# An antibody Fv against *Marinospirillum* ferredoxin

The target is ferredoxin from *Marinospirillum*, possibly a single domain of it: MALLWVGATKLSAAATQPLLDSLQAGGLAWRESCRNGVCGVCACQLIRGQIDYRGRQPHALDAKERKQGKILPCIAYPASEQLEISSPAHPLNSLPLSSL

The starting Fv, with each chain numbered sequentially: VH: DVQLQESGPSLVKPSQTLSLTCSVTGDSISDGGWSWIRKFPGNRLEYMGFVDSGGYTEYNPSLKSRISITRDTSKNQYYLDLNSVTTEDTATYYCANIRGFYWGQGTLVTVSA VL: DIVLTQSPATLSVTPGNSVSLSCRASQSVYINLHWYQQKSHESPRLLIKYASESASGIPSRFSGSGSGTDFTLSINSVETEDFGMYFCQQVLQLPFTFGGGTKLEIK

Here is the predicted structure of the unmutated complex.
């Protein structure tokens, strides 16, 4: 069970499910669509801690975005005891087409 | 000892941009998250938004079209810009760390024609 | 927006007695609720974070309880320095709304 921080918000994140499931179970209204890593709607930044995609492919993220810490909570699992992520990367009405 | 201090104008005309600075001493602003909160006449508190430890911002949806929170880690300062103010933006403005443990003294900003 | 309703609006108490202040959320905020004290002409002071965790330097007579929608701040043996306003704040979703406050005053 990992501690998951989103700004001022403190949540629990079980290692048995993606971060998105824990965010929603914790009451956060998180953006999502595909839930399989291809659209990028759920995207945010990993500020601290580690994630593991466990064989799933983050197709919506290019190599530069991944290196800069962008993650997909819909397929990312906790891989450290504490994680900090940004709030949703952008509003739905301003989502760049390239992140879909 | 972490200390926060707001600075900026006490009087702003309607339609102008309200710009405030929060100066932080005793900690690096890159190591935490930082907020702006305001208190209206009549003791109503409103959370305006934050910049997190990674430099990403989130805003109160009611302000989203007019607000910008930025930071300068080399000066250890972060900023509030609120565009197109009206008299309804008259309030005491506070800077605070995102978890609410450290607060500035507050600065009264009056918006008056 | 998540509405926080504080009751009572005013609470009159003789020093030495114990009190409880209520904060109710319009939907679950889980444990993501803070309690602040604010005296006249001062900034808010964090008392309790995440429903029940005492903030650093806060006297043990202050305690918090609850989760979900119903939260309580308890002050055991109120001291004269405790009089002032008390606010709850939810930190689950923006806007991180505050309650309307409870004024604690001398009886």
């Amino acid at each position: 069970m990992a501690l998951l921080w989103v700004g001022a918000t403190k949540l629990s994140a079980a290692a048995t499910q993606p971060l998105l499931d824990s965010l929603q179970a914790g009451g956060l209204a998180w953006r999502e669509s595909c839930r399989n890593g291809v659209c990028g709607v759920c995207a945010c930044q990993l500020i601290r801690g580690q994630i593991d995609y466990r064989g799933r492919q983050p197709h919506a993220l290019d190599a530069k975005e991944r290196k800069q810490g962008k993650i997909l909570p819909c397929i990312a699992y906790p891989a450290s005891e504490q994680l900090e992520i940004s709030s949703p990367a952008h509003p739905l009405n301003s989502l760049p087409l390239s992140s879909l | 000892d972490v200390q926060l201090q707001e600075s900026g104008p006490s009087l702003v005309k309607p339609s102008q941009t309200l710009s405030l600075t929060c100066s932080v001493t005793g900690d690096s602003i890159s190591d935490g998250g930082w907020s702006w909160i305001r208190k209206f006449p009549g003791n109503r508190l409103e959370y305006m938004g934050f910049v997190d430890s990674g430099g990403y911002t989130e805003y109160n949806p009611s302000l989203k079209s007019r607000i910008s929170i930025t930071r300068d880690t080399s000066k250890n300062q972060y900023y509030l810009d609120l565009n197109s103010v009206t008299t309804e933006d008259t309030a005491t403005y506070y800077c605070a760390n995102i978890r609410g443990f450290y607060w500035g003294q507050g600065t009264l900003v009056t918006v008056s024609a | 927006d998540i509405v926080l309703t504080q009751s009572p609006a005013t609470l009159s108490v003789t020093p030495g007695n114990s009190v409880s202040l209520s904060c109710r959320a319009s939907q679950s905020v889980y444990i993501n609720l803070h309690w602040y004290q604010q005296k006249s002409h001062e900034s808010p002071r964090l008392l309790i974070k995440y429903a029940s965790e005492s903030a650093s330097g806060i006297p043990s007579r202050f305690s918090g309880s609850g989760s979900g929608t119903d939260f309580t701040l308890s002050i055991n043996s109120v001291e004269t320095e405790d009089f002032g306003m008390y606010f709850c704040q939810q930190v689950l979703q923006l806007p991180f709304t505050f309650g309307g406050g409870t004024k604690l005053e001398i009886k």

All structures and changes in binding described here are predicted rather than measured.

## Around the target's N-terminal segment

The first candidate combines VH E58N and VL Y50W, and is a large predicted setback. In the starting design, VH Glu58 rests against the target's Ser87, while VL Tyr50 lies against Trp5 and Lys10 and hydrogen-bonds to the Ala8 backbone. (Residues without a chain label belong to the target.) Tryptophan is bulkier and lacks that hydroxyl, but the candidate has no reliable pose, and either mutation could be responsible.

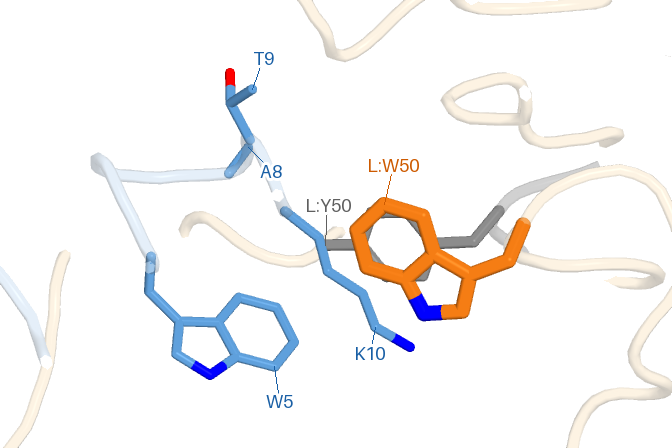
VL Y50W, overlaid on the earlier pose near Trp5, Ala8 and Lys10, with the old side chain gray, the new one orange and target residues blue. The close-ups each come from a single predicted structure, whose polar contacts are dashed; some don't hold up in repeat predictions, and the text doesn't count them.

Following VH I98V and VL F96P, the target is expected to be bound far worse than by the running best, still the starting design. VH Ile98 covers Gly7 and Ala8, and VL Phe96 also meets Ala8. Both replacements remove nonpolar surface, and no convincing complex emerges.

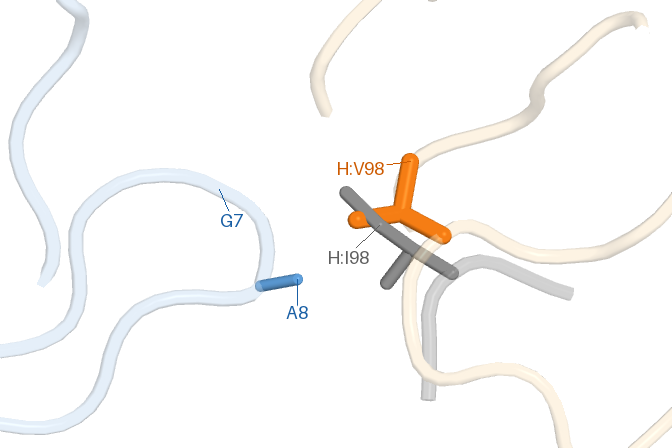
VH I98V beside Gly7 and Ala8.

With VH I98V alone in place, predicted binding falls sharply, again without a dependable pose. Valine is only one carbon smaller, which suggests that the binder needs isoleucine's full reach to pack against residues as small as Gly7 and Ala8. This mutation could account for the previous result by itself.

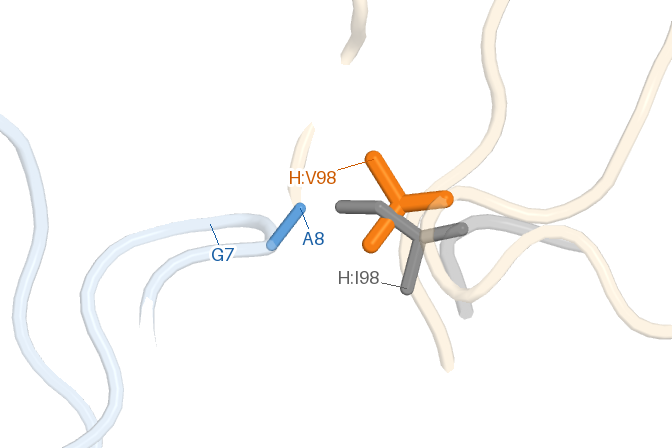
VH I98V with the target's Gly7 and Ala8.

## CDR-H2 and the light-chain loops

For binding to the target, VH F50M with VH S53G is predicted to be detrimental. VH Phe50 only grazes Ser87, and VH Ser53 hydrogen-bonds to Glu84. The pair removes a rigid ring and a hydroxyl and may loosen CDR-H2, but the uncertain pose leaves the cause open.

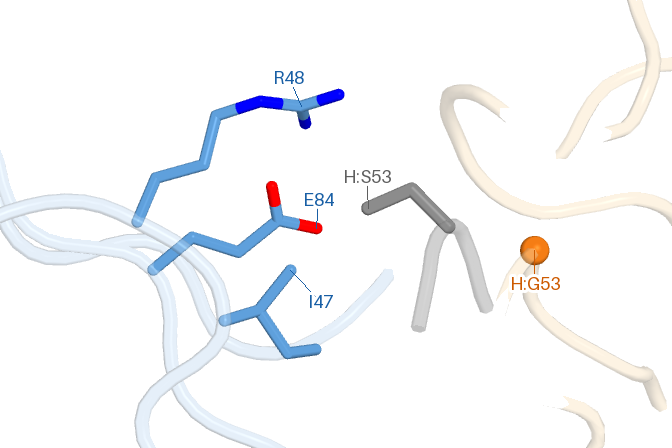
VH S53G, overlaid on the earlier pose near Ile47, Arg48 and Glu84.

Pairing VH S30R with VL L92K brings a large computed setback. VH Ser30 has no lasting target contact, whereas VL Leu92 lies against Gly27 and Leu28 and bonds to Thr9 through its backbone. Lysine may suit that nonpolar patch poorly, although no trustworthy pose is available and the arginine may also interfere.

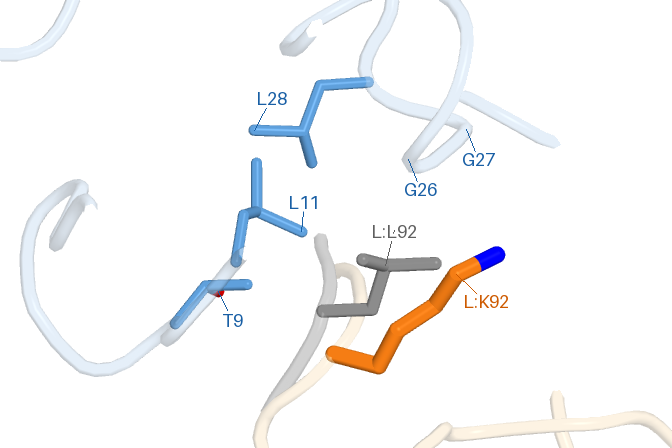
VL L92K near Thr9, Gly27 and Leu28.

After VH Y56R and VH E58H, the target should be bound about as well as by the running best, according to the prediction. VH Tyr56 hydrogen-bonds to Gln45 and packs against it and Ser86; in a shifted pose, the arginine meets Ala89 instead. VH His58 only brushes Ser87. This edge appears able to exchange contacts, but the pair is not kept.

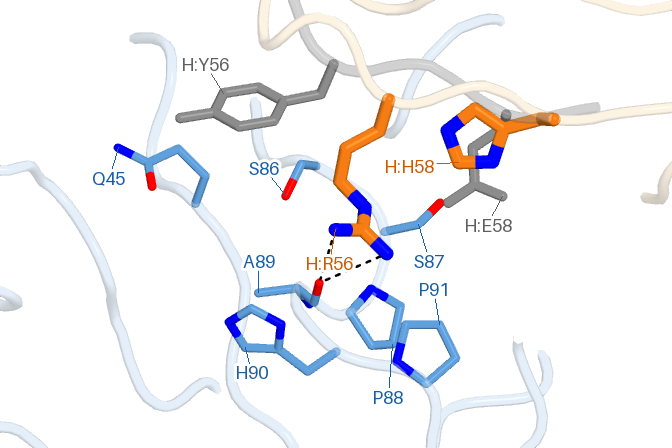
VH Y56R and VH E58H near Gln45, Ser86, Ser87 and Ala89.

With VH D52A and VH G54R in place, modelled binding falls steeply and the pose becomes unreliable. Both original residues lightly touch Ile47, and VH Asp52 also skims Ser86. Such slight contacts do not explain the result; arginine may crowd a turn suited to glycine, or the aspartate may support the loop.

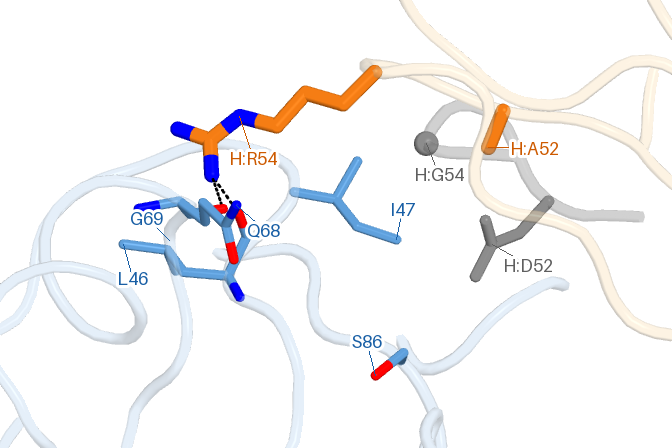
VH G54R and VH D52A near Ile47 and Ser86.

The combination of VL Y50F and VL F96A is predicted to be strongly detrimental, with no credible pose. Phenylalanine keeps the ring that faces Trp5 and Lys10 but lacks the hydroxyl for bonding to the Ala8 backbone. Alanine removes the other ring beside Ala8. Either loss might suffice.

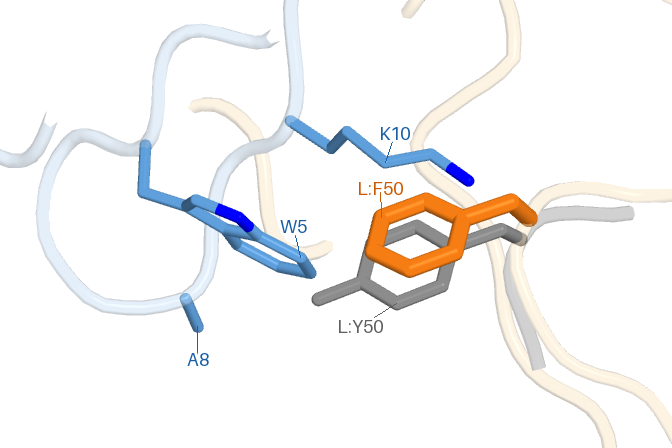
VL Y50F beside Trp5, Ala8 and Lys10.

VH S53D with VL E53I amounts to a large predicted setback. Aspartate puts a negative charge where serine bonds to the acidic Glu84, and isoleucine cannot maintain the salt bridge from VL Glu53 to Lys10. Both look electrostatically unfavorable, though the placement of the Fv is too uncertain to separate them.

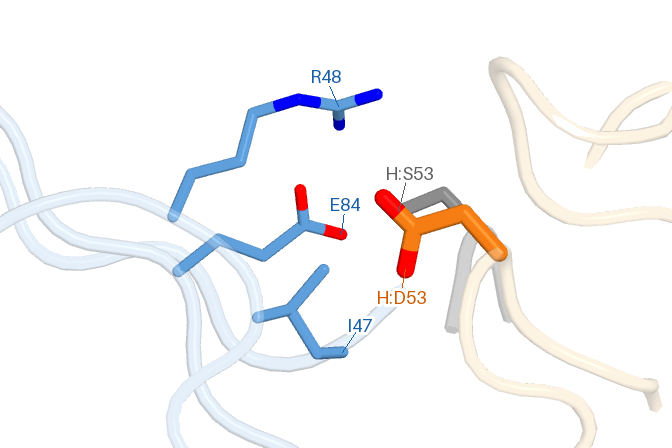
VH S53D, overlaid on the earlier pose near Ile47, Arg48 and Glu84.

Following VH S53A and VL Y30G, the target is expected to be bound better than by the running best, and this candidate takes its place. Alanine gives up the Glu84 hydrogen bond and just reaches Ile47, while glycine abandons the tyrosine's packing on Gly26 and Gly27. The pose shifts: the VH Asp31 backbone bonds to Arg48, VH Asp52 packs against Ser86, and VH Arg99 bonds to the Gly7 backbone, although VH Tyr56 loses its Gln45 bond. Trimming the edges may let the Fv settle more favorably, but neither mutation can be credited alone.

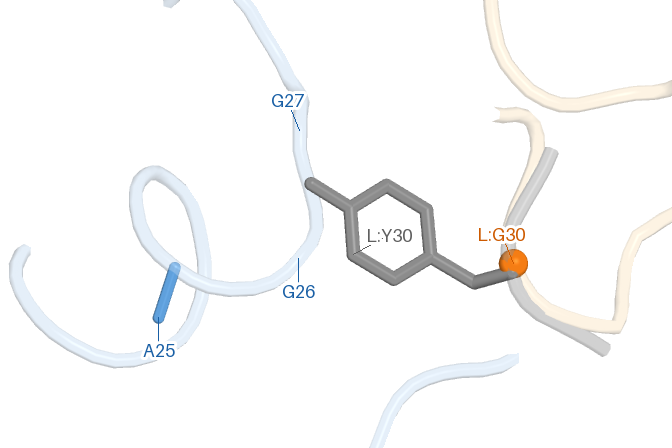
VL Y30G beside Ala25, Gly26 and Gly27.

With VH Y56A and VL N32D added, predicted binding falls heavily, and no reliable pose remains. Alanine removes the ring resting on Ser86. VL Asn32 packs against Thr9 and hydrogen-bonds to the Lys10 backbone; if its amide is the donor, aspartate cannot substitute. Their separate costs are unknown.

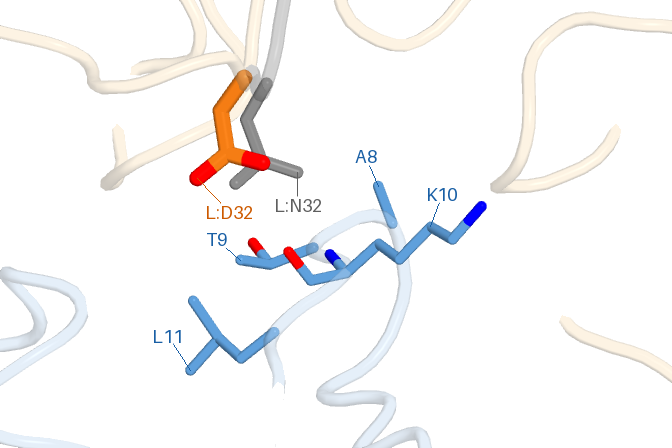
VL N32D, overlaid on the earlier pose near Thr9 and Lys10.

## CDR-L3 at Ala8 and Thr9

For binding to the target, VL F96Y is predicted to be beneficial, and it joins the running best. The ring still packs against Ala8, and the new hydroxyl can now hydrogen-bond to that residue's backbone. As the pose adjusts, the VL Leu92 backbone bonds to Thr9, while VH Asp52 leaves Ser86 and VH Arg99 loses its Gly7 bond and a salt bridge with Glu84. The gain plausibly comes from satisfying a backbone polar group without sacrificing packing.

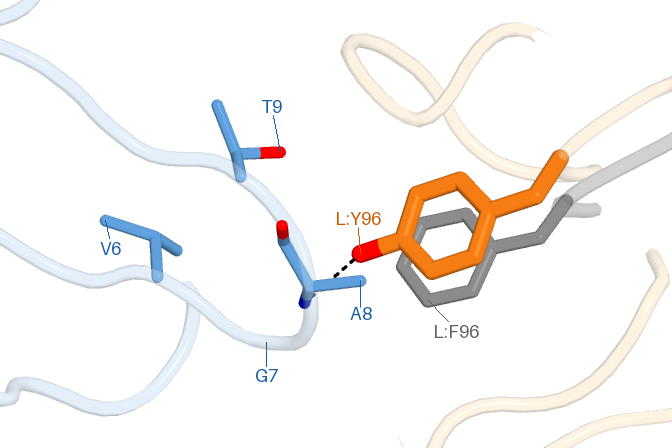
VL F96Y beside Gly7, Ala8 and Thr9.

VH R99K with VL L92G is a neutral change in the prediction and is not retained. VH Arg99 packs on Trp5 but sits near the like-charged Arg48; lysine makes no steady contact. Glycine loses the Thr9 bond and the packing on Gly27 and Leu28, barely reaching Thr9 and Leu28. VL Tyr50 also leaves Trp5. Relief of repulsion, with new VH Asp52 contacts to Ser86 and the Ser87 backbone, may offset these losses.

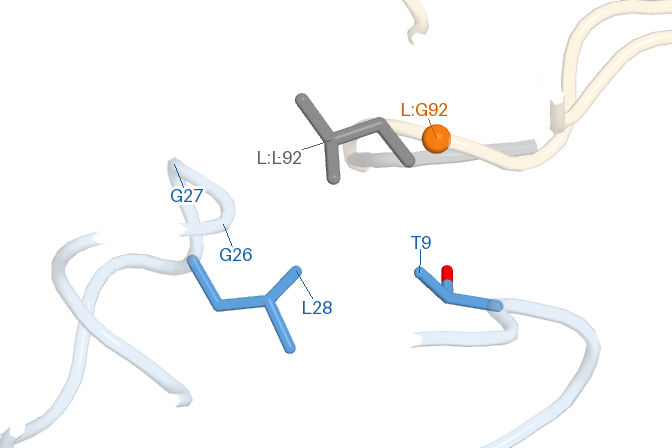
VL L92G near Thr9, Gly27 and Leu28.

Following VL V91T, the target is expected to be bound about as well as by the running best, which stays unchanged. Threonine preserves valine's packing on Ala8 and backbone bond to Thr9, and adds a hydrogen bond to the Ala8 backbone. That bond may merely repay the cost of taking a hydroxyl out of water.

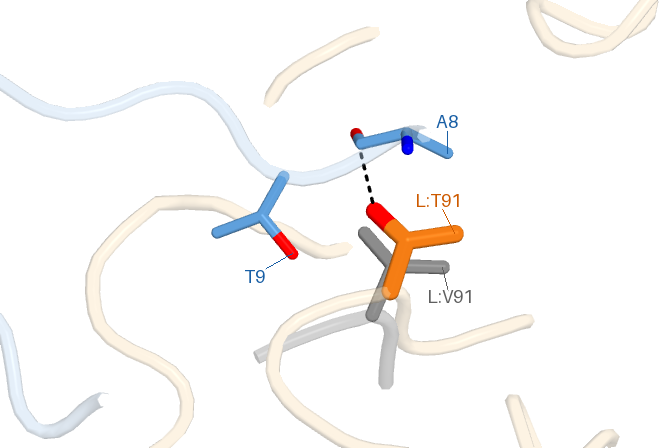
VL V91T beside Ala8 and Thr9.

## CDR-H2 at Ser86 and Ser87

With VH Y56Q and VL L94M in place, computed binding rises, and both are carried forward. In the preceding pose, VH Tyr56 again bonds to Gln45 and packs against it and His90. Glutamine instead lies against Ser86 and bonds to the Ser87 backbone, while VH Asp52 gains a hydrogen bond to Ser86. A flexible amide seems well suited to these small polar residues. VL position 94 has no steady target contact with either side chain, so glutamine is the likelier contributor, though it is not tested alone.

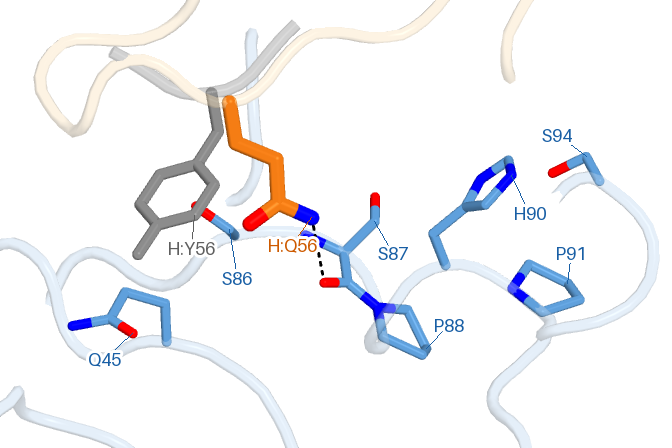
VH Y56Q near Gln45, Ser86, Ser87 and His90.

For binding to the target, VH E58D is predicted to be neutral, and it is not adopted. The shorter acid keeps the hydrogen bond that glutamate now makes to Ser87, so either length appears to serve. VH Gln56 loses its bond to the Ser87 backbone, at no evident net cost.

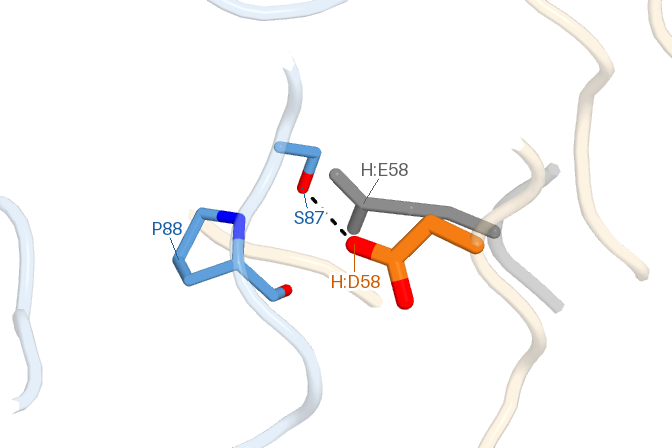
VH E58D beside Ser87 and Pro88.

VH D52S with VL Y96M produces a large predicted setback. Serine loses the aspartate's packing on Ile47 and bond to Ser86, while methionine still touches Ala8 but no longer bonds to its backbone. In the shifted pose, VH Phe50 leaves Gly7 and VH Gln56 loses its Ser87 bond. VH Arg99 recovers its links to Gly7 and Glu84, apparently too little to compensate for weakening two parts of the interface at once.

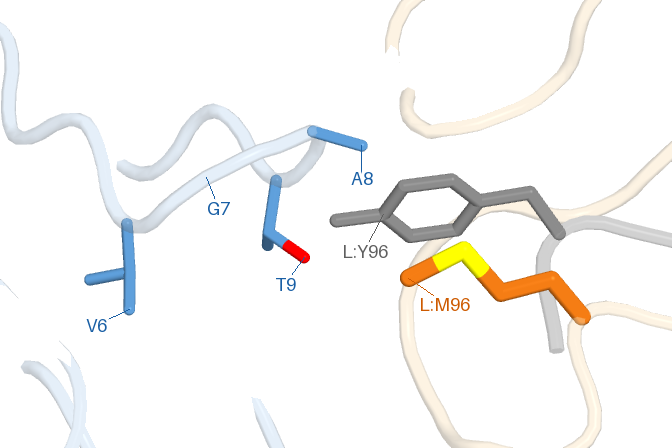
VL Y96M beside Gly7, Ala8 and Thr9.

## The whole interface

The best design carries VH S53A and Y56Q with VL Y30G, L94M and F96Y. It is predicted to bind far better than the starting Fv, through a confidently modelled interface.

Its sequence is: VH: DVQLQESGPSLVKPSQTLSLTCSVTGDSISDGGWSWIRKFPGNRLEYMGFVDAGGQTEYNPSLKSRISITRDTSKNQYYLDLNSVTTEDTATYYCANIRGFYWGQGTLVTVSA VL: DIVLTQSPATLSVTPGNSVSLSCRASQSVGINLHWYQQKSHESPRLLIKYASESASGIPSRFSGSGSGTDFTLSINSVETEDFGMYFCQQVLQMPYTFGGGTKLEIK

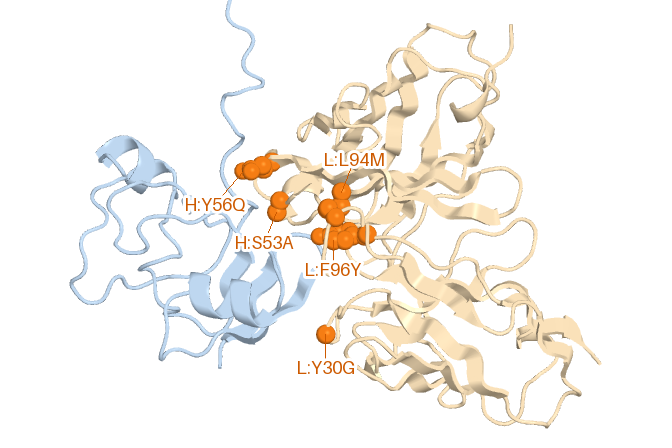
The final complex, with the target pale blue, the binder pale orange and side chains that differ from the start shown as orange spheres.

The predictions favor a binder that encloses the target's Trp5 to Lys10 segment with close packing and hydrogen bonds to its backbone. The clearest preferences, each shown by a single mutation, are isoleucine over valine at VH 98 and tyrosine over phenylalanine at VL 96. Around them, the models support an aromatic ring at VH 50 against Gly7, tyrosine at VL 50, an amide at VL 32 and an acid at VL 53 opposite Lys10, although these are varied only in pairs. VL 91 and VL 92 hold Thr9 through their backbones, and VL 91 accepts valine or threonine. VH Arg99 packs on Trp5 but appears replaceable.

At Ser86 and Ser87, the predictions favor polar partners: aspartate at VH 52, glutamine at VH 56 and either acid at VH 58. Alanine at VH 53 together with glycine at VL 30 suits the edges. They disfavor reducing the bulk around Gly7 and Ala8 or removing the tyrosine hydroxyls there. On the weaker evidence of paired mutations, they also caution against an acid facing Glu84 and long positive side chains at VH 30, VH 54 or VL 92.